# Tuning a minibinder against a DUF45 protein

The target is a DUF45 domain-containing protein from Actinomycetota, possibly one domain of it, and the binder is a 78-residue miniprotein.

Target: MTSSEDSGTYAVEDAFELEMPTRVLGLDEAGEWLMMIADNEGVDHPVVSQMSMSRSLQGLAFVDEWCISVRKKKMSQLLLVHEMAHLVTANGGHGREFRTQVVTFVRRYVSLAHAVRLHEMYVAAGLSVEPFAATR

Starting design: LSEKKKIDGFSYDPAKVKTGEERRLLKEIEKVNKQLKKVNKKIKKEGMKDEYVEEFKKLLRKKRKFKKEYREAARRSQ

Co-folded model of the target and the binder:
């Protein structure tokens, strides 16, 4: 993670989670929740697993394998939709399309209030994202 | 026992497991989970070496395949 878009995206998401926490899920519940999301989105079910990883990492998306690995067996809904957004955008990067997908998933699967606030914070940080109306 | 059984991010109802194919696939998933734990120990001890990450990814692909086959086999036995 070496670009200003990458670091800026993570910084916003960290500040957002501190301000408006999302629910913390165990590994089995996370797998079930992402299966429900995948069904609703019309994509294959991802495998969610715990993987030892560097302390600077909390999760990884393996796009080719259609898998999500998390560092800890308890993780936030925001972390899960962040990694799921990498799968559905087929992209490991943190650009406009990615942030739009994250807001879309937060809107659909967390809450409208969470999505509005996250979108505002991306915009305030100068990070490109589609207009909120496009995140239905 | 009618309680759901959990295998590291995967749950199923033992009372609904009806066929040898379903039982074989569950055993394969358990074998993959044991292999994933061994790779995790290597990563914890030696760090995220590319060969360990690639081994982990291969095992995840295998697990995903077996989980998908299990769900289809369970659906067919309904």
């Amino acid at each position: 993670m070496t670009s200003s878009e990458d670091s800026g995206t993570y910084a916003v998401e960290d500040a957002f989670e501190l301000e408006m926490p999302t629910r913390v899920l165990g590994l089995d519940e996370a797998g079930e929740w992402l299966m429900m999301i995948a069904d609703n989105e019309g994509v294959d079910h991802p495998v969610v697993s715990q993987m030892s990883m560097s302390r600077s990492l909390q999760g990884l998306a393996f796009v080719d394998e259609w898998c999500i690995s998390v560092r800890k067996k308890k993780m936030s809904q925001l972390l899960l939709v962040h990694e799921m957004a990498h799968l559905v955008t087929a992209n490991g990067g943190h650009g406009r399309e990615f942030r739009t997908q994250v807001v879309t998933f937060v809107r659909r699967y967390v809450s409208l209030a969470h999505a509005v606030r996250l979108h505002e914070m991306y915009v305030a940080a100068g990070l490109s994202v589609e207009p909120f109306a496009a995140t239905r | 026992l009618s309680e759901k059984k959990k295998i590291d991010g995967f749950s199923y109802d033992p009372a609904k497991v009806k066929t040898g194919e379903e039982r074989r696939l569950l055993k394969e998933i358990e074998k993959v989970n044991k292999q994933l734990k061994k790779v995790n120990k290597k990563i914890k001890k030696e760090g995220m070496k590319d060969e360990y990450v690639e081994e982990f990814k291969k095992l995840l692909r295998k697990k995903r395949k077996f989980k998908k086959e299990y769900r289809e086999a369970a659906r067919r036995s309904q």

Every structure here is predicted, and every outcome is computed from those models rather than measured.

The binder sits against the target strand running from V47 to M51 and its neighbors. Its N-terminal loop lies by target L27 and D28, while helix 1 places N40 and I43 against target Q50, M51 and S52. Helix 2 lays F56 on target M51 and L60 on target F62 and C67, and its R61 and R64 form salt bridges with target E65 and D44.

Each mutant is built from the best design so far and compared with it. Substitutions always refer to the binder.

## 1. D8E

D8E is expected to make little difference. The longer acid still rests on target L27 and adds a hydrogen bond to the backbone of target Q50, while binder M48 loses touch with target S54. The starting design stays.

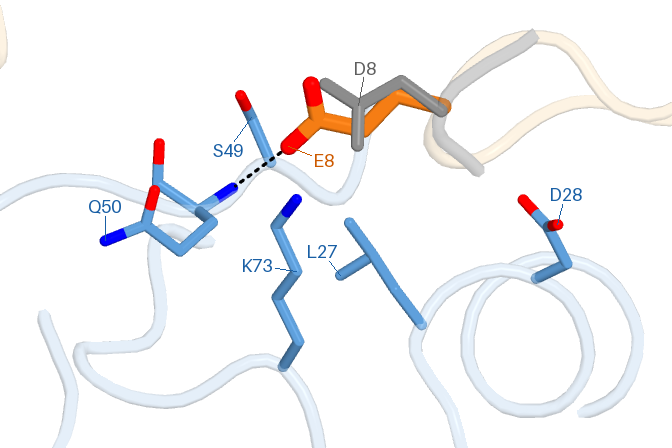
D8E near target L27, D28 and Q50, with the old side chain in gray, the new one in orange and target residues in blue. Each close-up shows one of several predicted models, with close polar atoms joined by dashes; the discussion ignores those that don't recur across predictions.

## 2. G9T+N40E

G9T+N40E is expected to hurt badly. The model no longer places the binder reliably. Originally, the backbone of loop residue G9 hydrogen-bonds to target D28, and N40 bonds to target Q50 and S52. A branched threonine may constrain the loop, or glutamate may miss the hydrogen-bond donor that asparagine supplies.

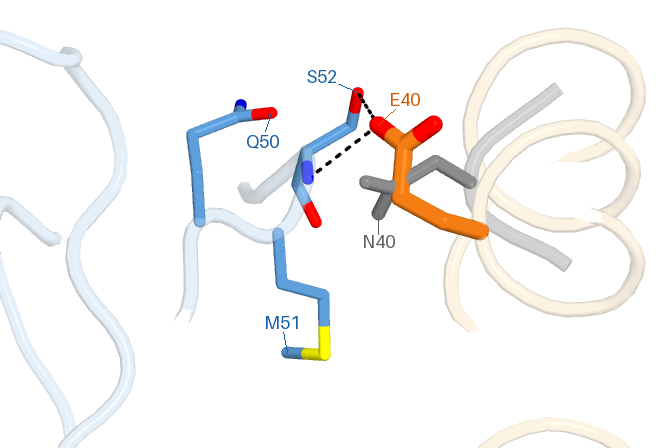
N40E beside target Q50, M51 and S52.

## 3. F56I+R71K

With F56I+R71K, the change is expected to hurt severely. No dependable pose emerges. Both sites are on helix 2, where F56 covers target M51 and R71 bonds to target H45. Isoleucine lacks the broad ring and lysine the flat guanidinium group, but this pair alone cannot show which matters.

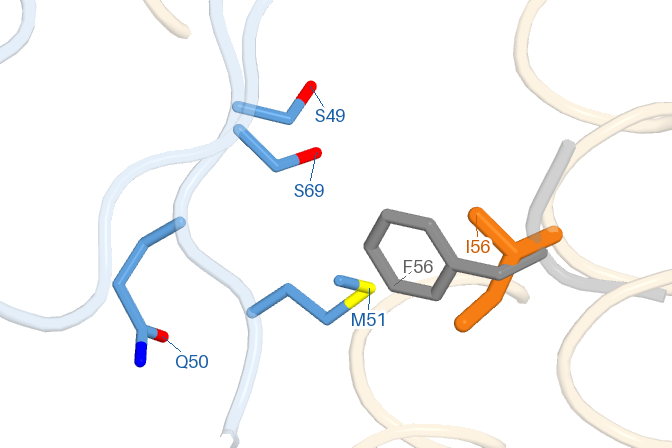
F56I with target S49, Q50, M51 and S69.

## 4. D8H+L60M

D8H+L60M is expected to hurt a great deal. The binder's position becomes uncertain. Histidine replaces the acid beside target L27, and methionine replaces the leucine on target F62 and C67. Methionine is hydrophobic too, but its flexible, unbranched shape may fit less well.

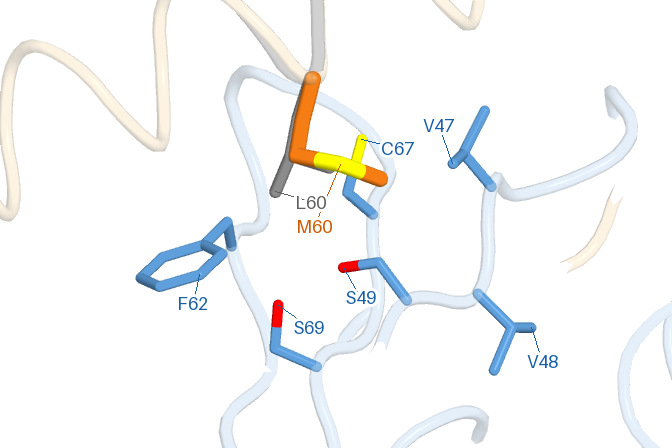
L60M overlaid on the earlier pose, near target V47, F62 and C67.

## 5. G9A+N40S

G9A+N40S is expected to hurt substantially. Alanine trades the backbone bond to target D28 for contact with target L27 and V48. Serine bonds to target S52 but gives up Q50 and M51, presumably because it is too short. Binder V53 also leaves target M51, and R71 no longer lies against target H45.

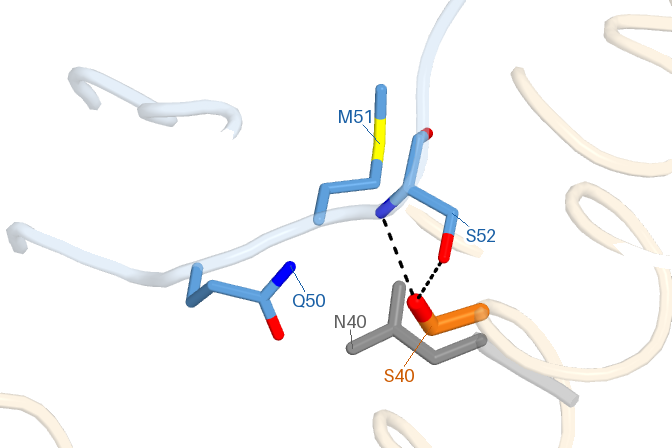
N40S next to target Q50, M51 and S52.

## 6. R71K

R71K alone is expected to be neutral. Lysine keeps the hydrogen bond to target H45 without packing against it, and binder D8 and N40 gain contacts with target D28 and S52, respectively. This points to F56I as the likely problem in mutant 3. The starting design remains the best so far.

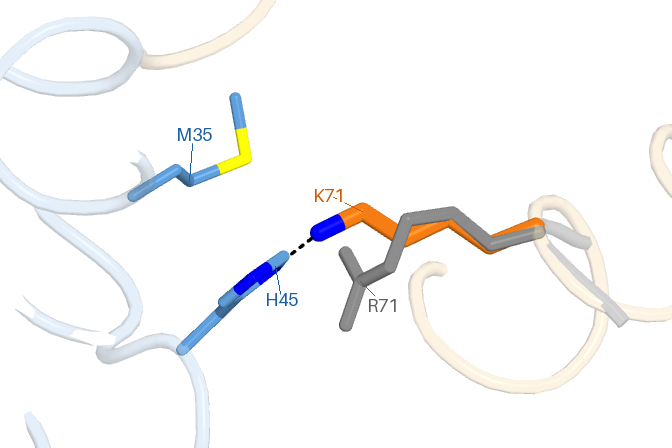
R71K near target M35 and H45.

## 7. D8G+S11T

The pair D8G+S11T is expected to hurt heavily. The model cannot settle on a pose. Glycine removes the side chain touching target L27, and threonine adds a branch where S11 only grazes target E32. A second glycine beside G9 could loosen the loop, though neither substitution is isolated.

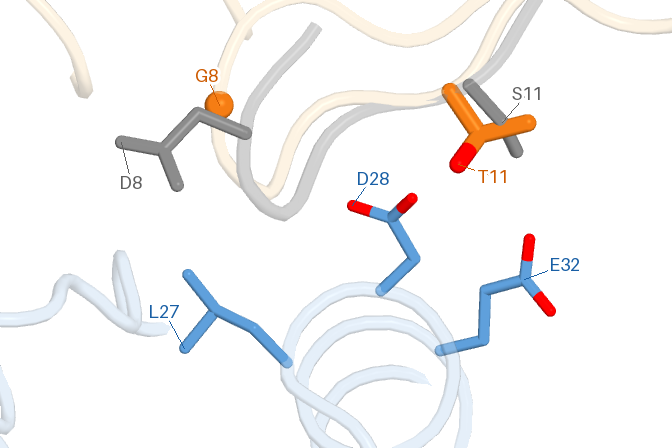
D8G+S11T laid onto the earlier pose, with target L27, D28 and E32.

## 8. R71Y

R71Y is expected neither to help nor to hurt. Tyrosine leaves target H45 and settles on M35, while binder D8 comes near the like charge of target D28. The H45 hydrogen bond appears dispensable, and R71 is retained.

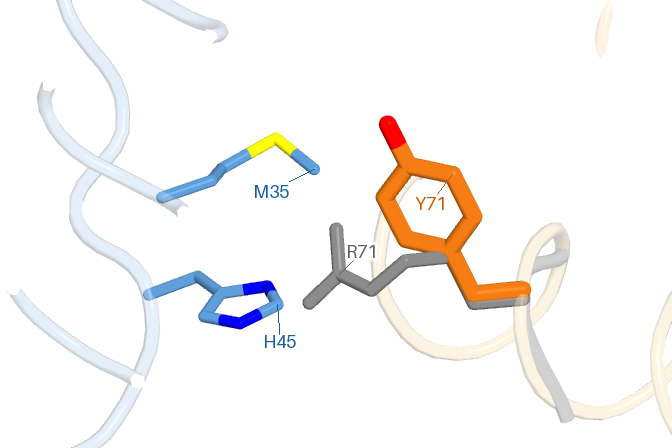
R71Y with target M35 and H45.

## 9. K44L+L60T

K44L+L60T is expected to hurt sharply. The predicted placement is unreliable. K44, on helix 1, only brushes target S52, whereas L60 sits on target F62 and C67. A smaller, more polar threonine may cover that patch poorly, although K44L could contribute.

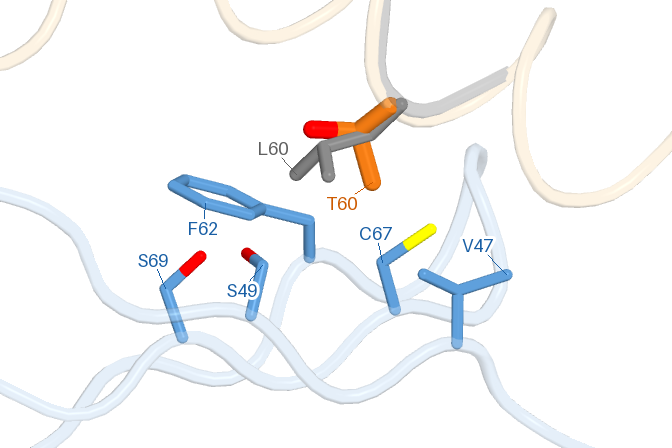
L60T superposed on the earlier pose, near target F62, C67 and S69.

## 10. F56Q

On its own, F56Q is expected to hurt greatly. The binder shifts to a different pose, with glutamine against target V47 where phenylalanine had met M51. The ring's fit on M51 probably helps hold the original arrangement.

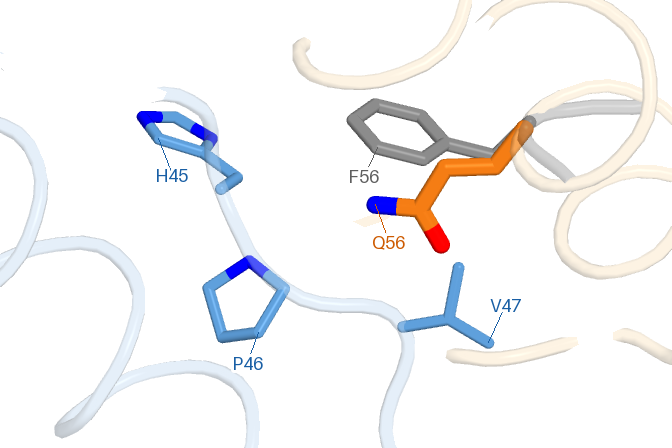
F56Q near target H45, P46 and V47, with the old binder laid onto the new pose.

## 11. N40S+K49I

N40S+K49I is expected to hurt. Serine again bonds to target S52 while losing Q50 and M51, and loop position 49 has no consistent target contact with either side chain. Binder M48 and V53 let go of target S54 and M51, respectively. Both mutants carrying S40 fare worse, which casts suspicion on the serine without isolating it.

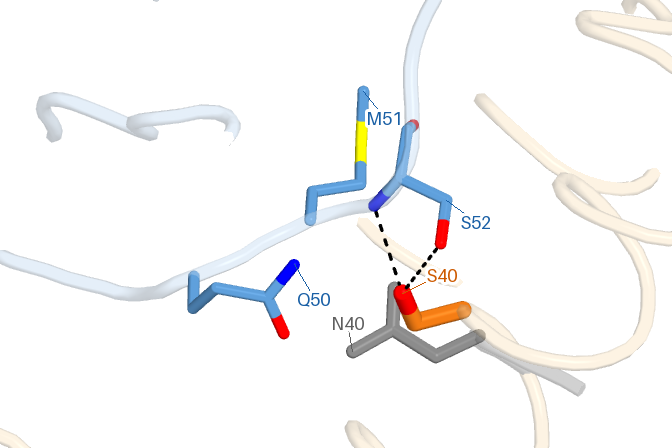
N40S by target Q50, M51 and S52.

## 12. N40V+I43H

N40V+I43H is expected to hurt by a wide margin. Valine has no side-chain hydrogen-bonding group and scarcely reaches target Q50. Histidine keeps isoleucine's contacts with target M51 and S52 and adds a bond to the S52 backbone. However, binder M48 comes away from target S54 and L57, and V53 from target F62, suggesting a loosened edge of the interface.

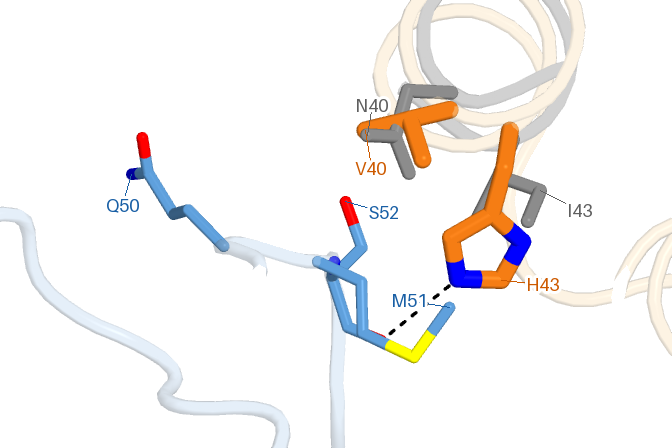
N40V+I43H with target Q50, M51 and S52, the old binder laid onto the new pose.

## 13. R61Y

Little change is expected from R61Y. Tyrosine still lies against target E65 but cannot form arginine's salt bridge, so that charge pair seems to add little. The starting design is kept.

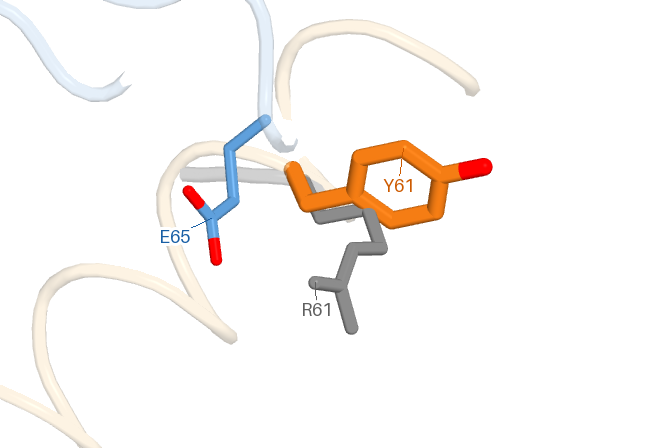
R61Y beside target E65.

## 14. L60D

L60D is expected to hurt drastically. No credible pose remains. Placing a carboxylate against target F62 and C67 would remove hydrophobic contact and shield a charge from water, which plausibly explains the loss.

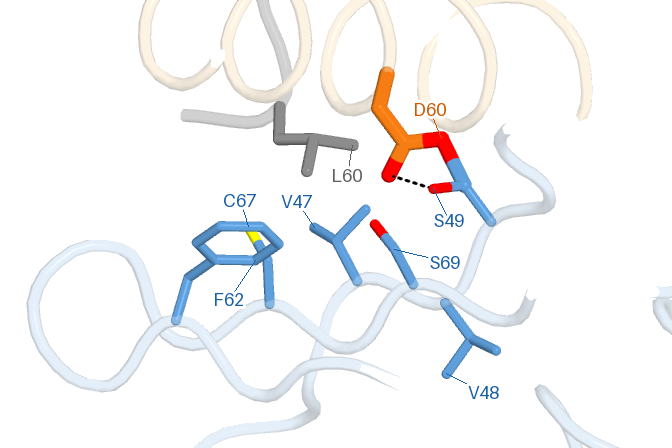
L60D among target V47, S49, F62 and C67.

## 15. K6F+F56Y

K6F+F56Y is expected to hurt markedly. The model is unsure where the binder goes. Phenylalanine removes a positive charge beside target D28, and tyrosine adds a hydroxyl to the ring on target M51. Either could be responsible.

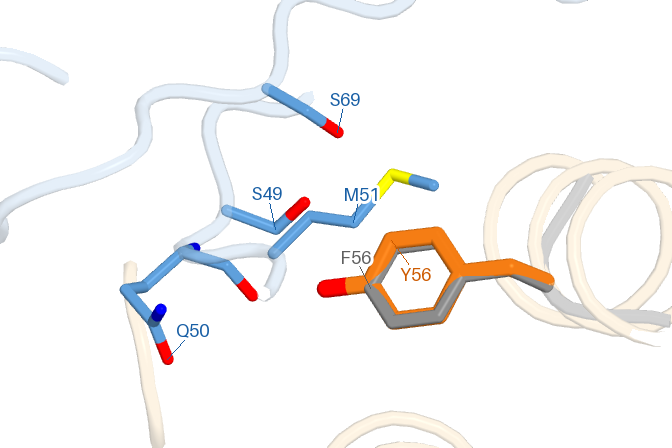
F56Y overlaid on the earlier pose, with target Q50, M51 and S69.

## 16. G9A+F56W

G9A+F56W is expected to help, and becomes the best design so far. Where phenylalanine touched only target M51, tryptophan spans Q50, M51 and F62 and hydrogen-bonds to target S69. Binder V53 loses target M51 and F62, and R71 stops packing against target H45.

The loop's contacts change too. A9 exchanges glycine's bond to target D28 for contact with L27 and V48. The backbones of binder A9 and I7 bond to those of target V48 and Q50, much like neighboring strands, and the backbones of K4 and K6 bond to target K73. Since G9A also appears in the unsuccessful mutant 5, context evidently matters, and neither substitution can take sole credit.

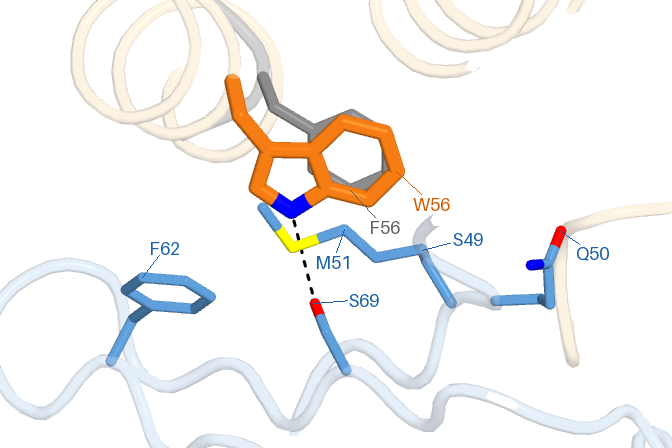
F56W with target Q50, M51, F62 and S69.

## 17. K57E+K67R

Added to G9A+F56W, K57E+K67R is expected to hurt badly. The pose becomes doubtful. K57 lies against target F62 and E65, so glutamate there may be repelled by E65. K67R conserves charge at a site that only skims target V47, making it the less likely cause.

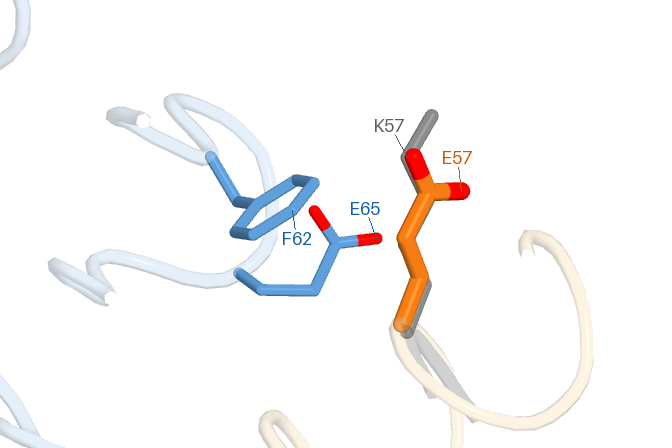
K57E laid onto the earlier pose, beside target F62 and E65.

## 18. K63M

K63M is expected to help, and is carried forward. In the best design so far, this helix 2 lysine hydrogen-bonds to target S49. Methionine instead packs against target V47, where an uncharged, hydrophobic chain is plausibly a better match. In the loop, the F10 backbone gains a bond to target D28, and S11 one to target E32. Binder N40 gives up its bonds to target Q50 and rearranges those to S52.

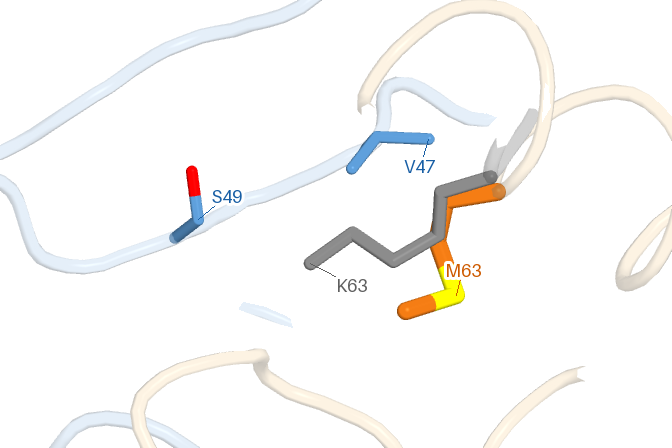
K63M near target V47 and S49.

## The resulting design

The best design overall is G9A+F56W+K63M. It has a confidently modelled interface and is predicted to bind better than the start.

Final design: LSEKKKIDAFSYDPAKVKTGEERRLLKEIEKVNKQLKKVNKKIKKEGMKDEYVEEWKKLLRKMRKFKKEYREAARRSQ

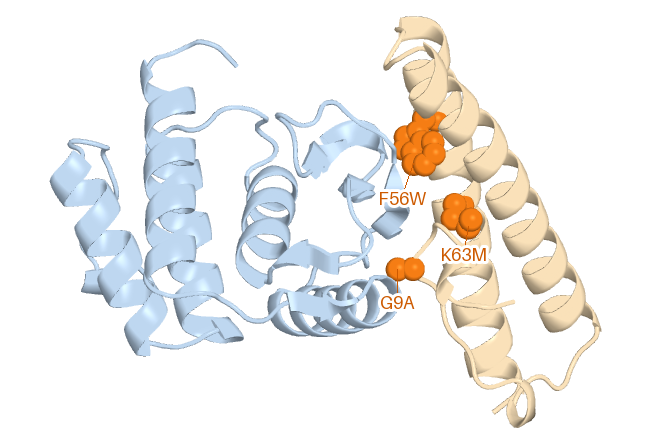
The final complex, with the target in pale blue, the binder in pale orange and the side chains that differ from the start as orange spheres.

## What this target wants

The predictions favor a hydrophobic center on binder helix 2: tryptophan at 56 over target M51 and F62 and bonding to S69, leucine at 60 on target F62 and C67, and methionine at 63 on target V47. Alongside W56, they favor alanine at 9, in a loop that pairs its backbone with target V48 and Q50.

Around this center, they favor keeping N40 and I43 by target M51 and S52, and K57 by target E65. R64 keeps its salt bridge with target D44, but its importance is untested. Position 8 tolerates glutamate, 61 tyrosine, and 71 lysine or tyrosine, all without predicted gain.

The clearest things to avoid are glutamine at 56 and aspartate at 60. Evidence from paired substitutions also argues against isoleucine or tyrosine at 56, methionine or threonine at 60, an acid at 57, and serine, valine or glutamate at 40.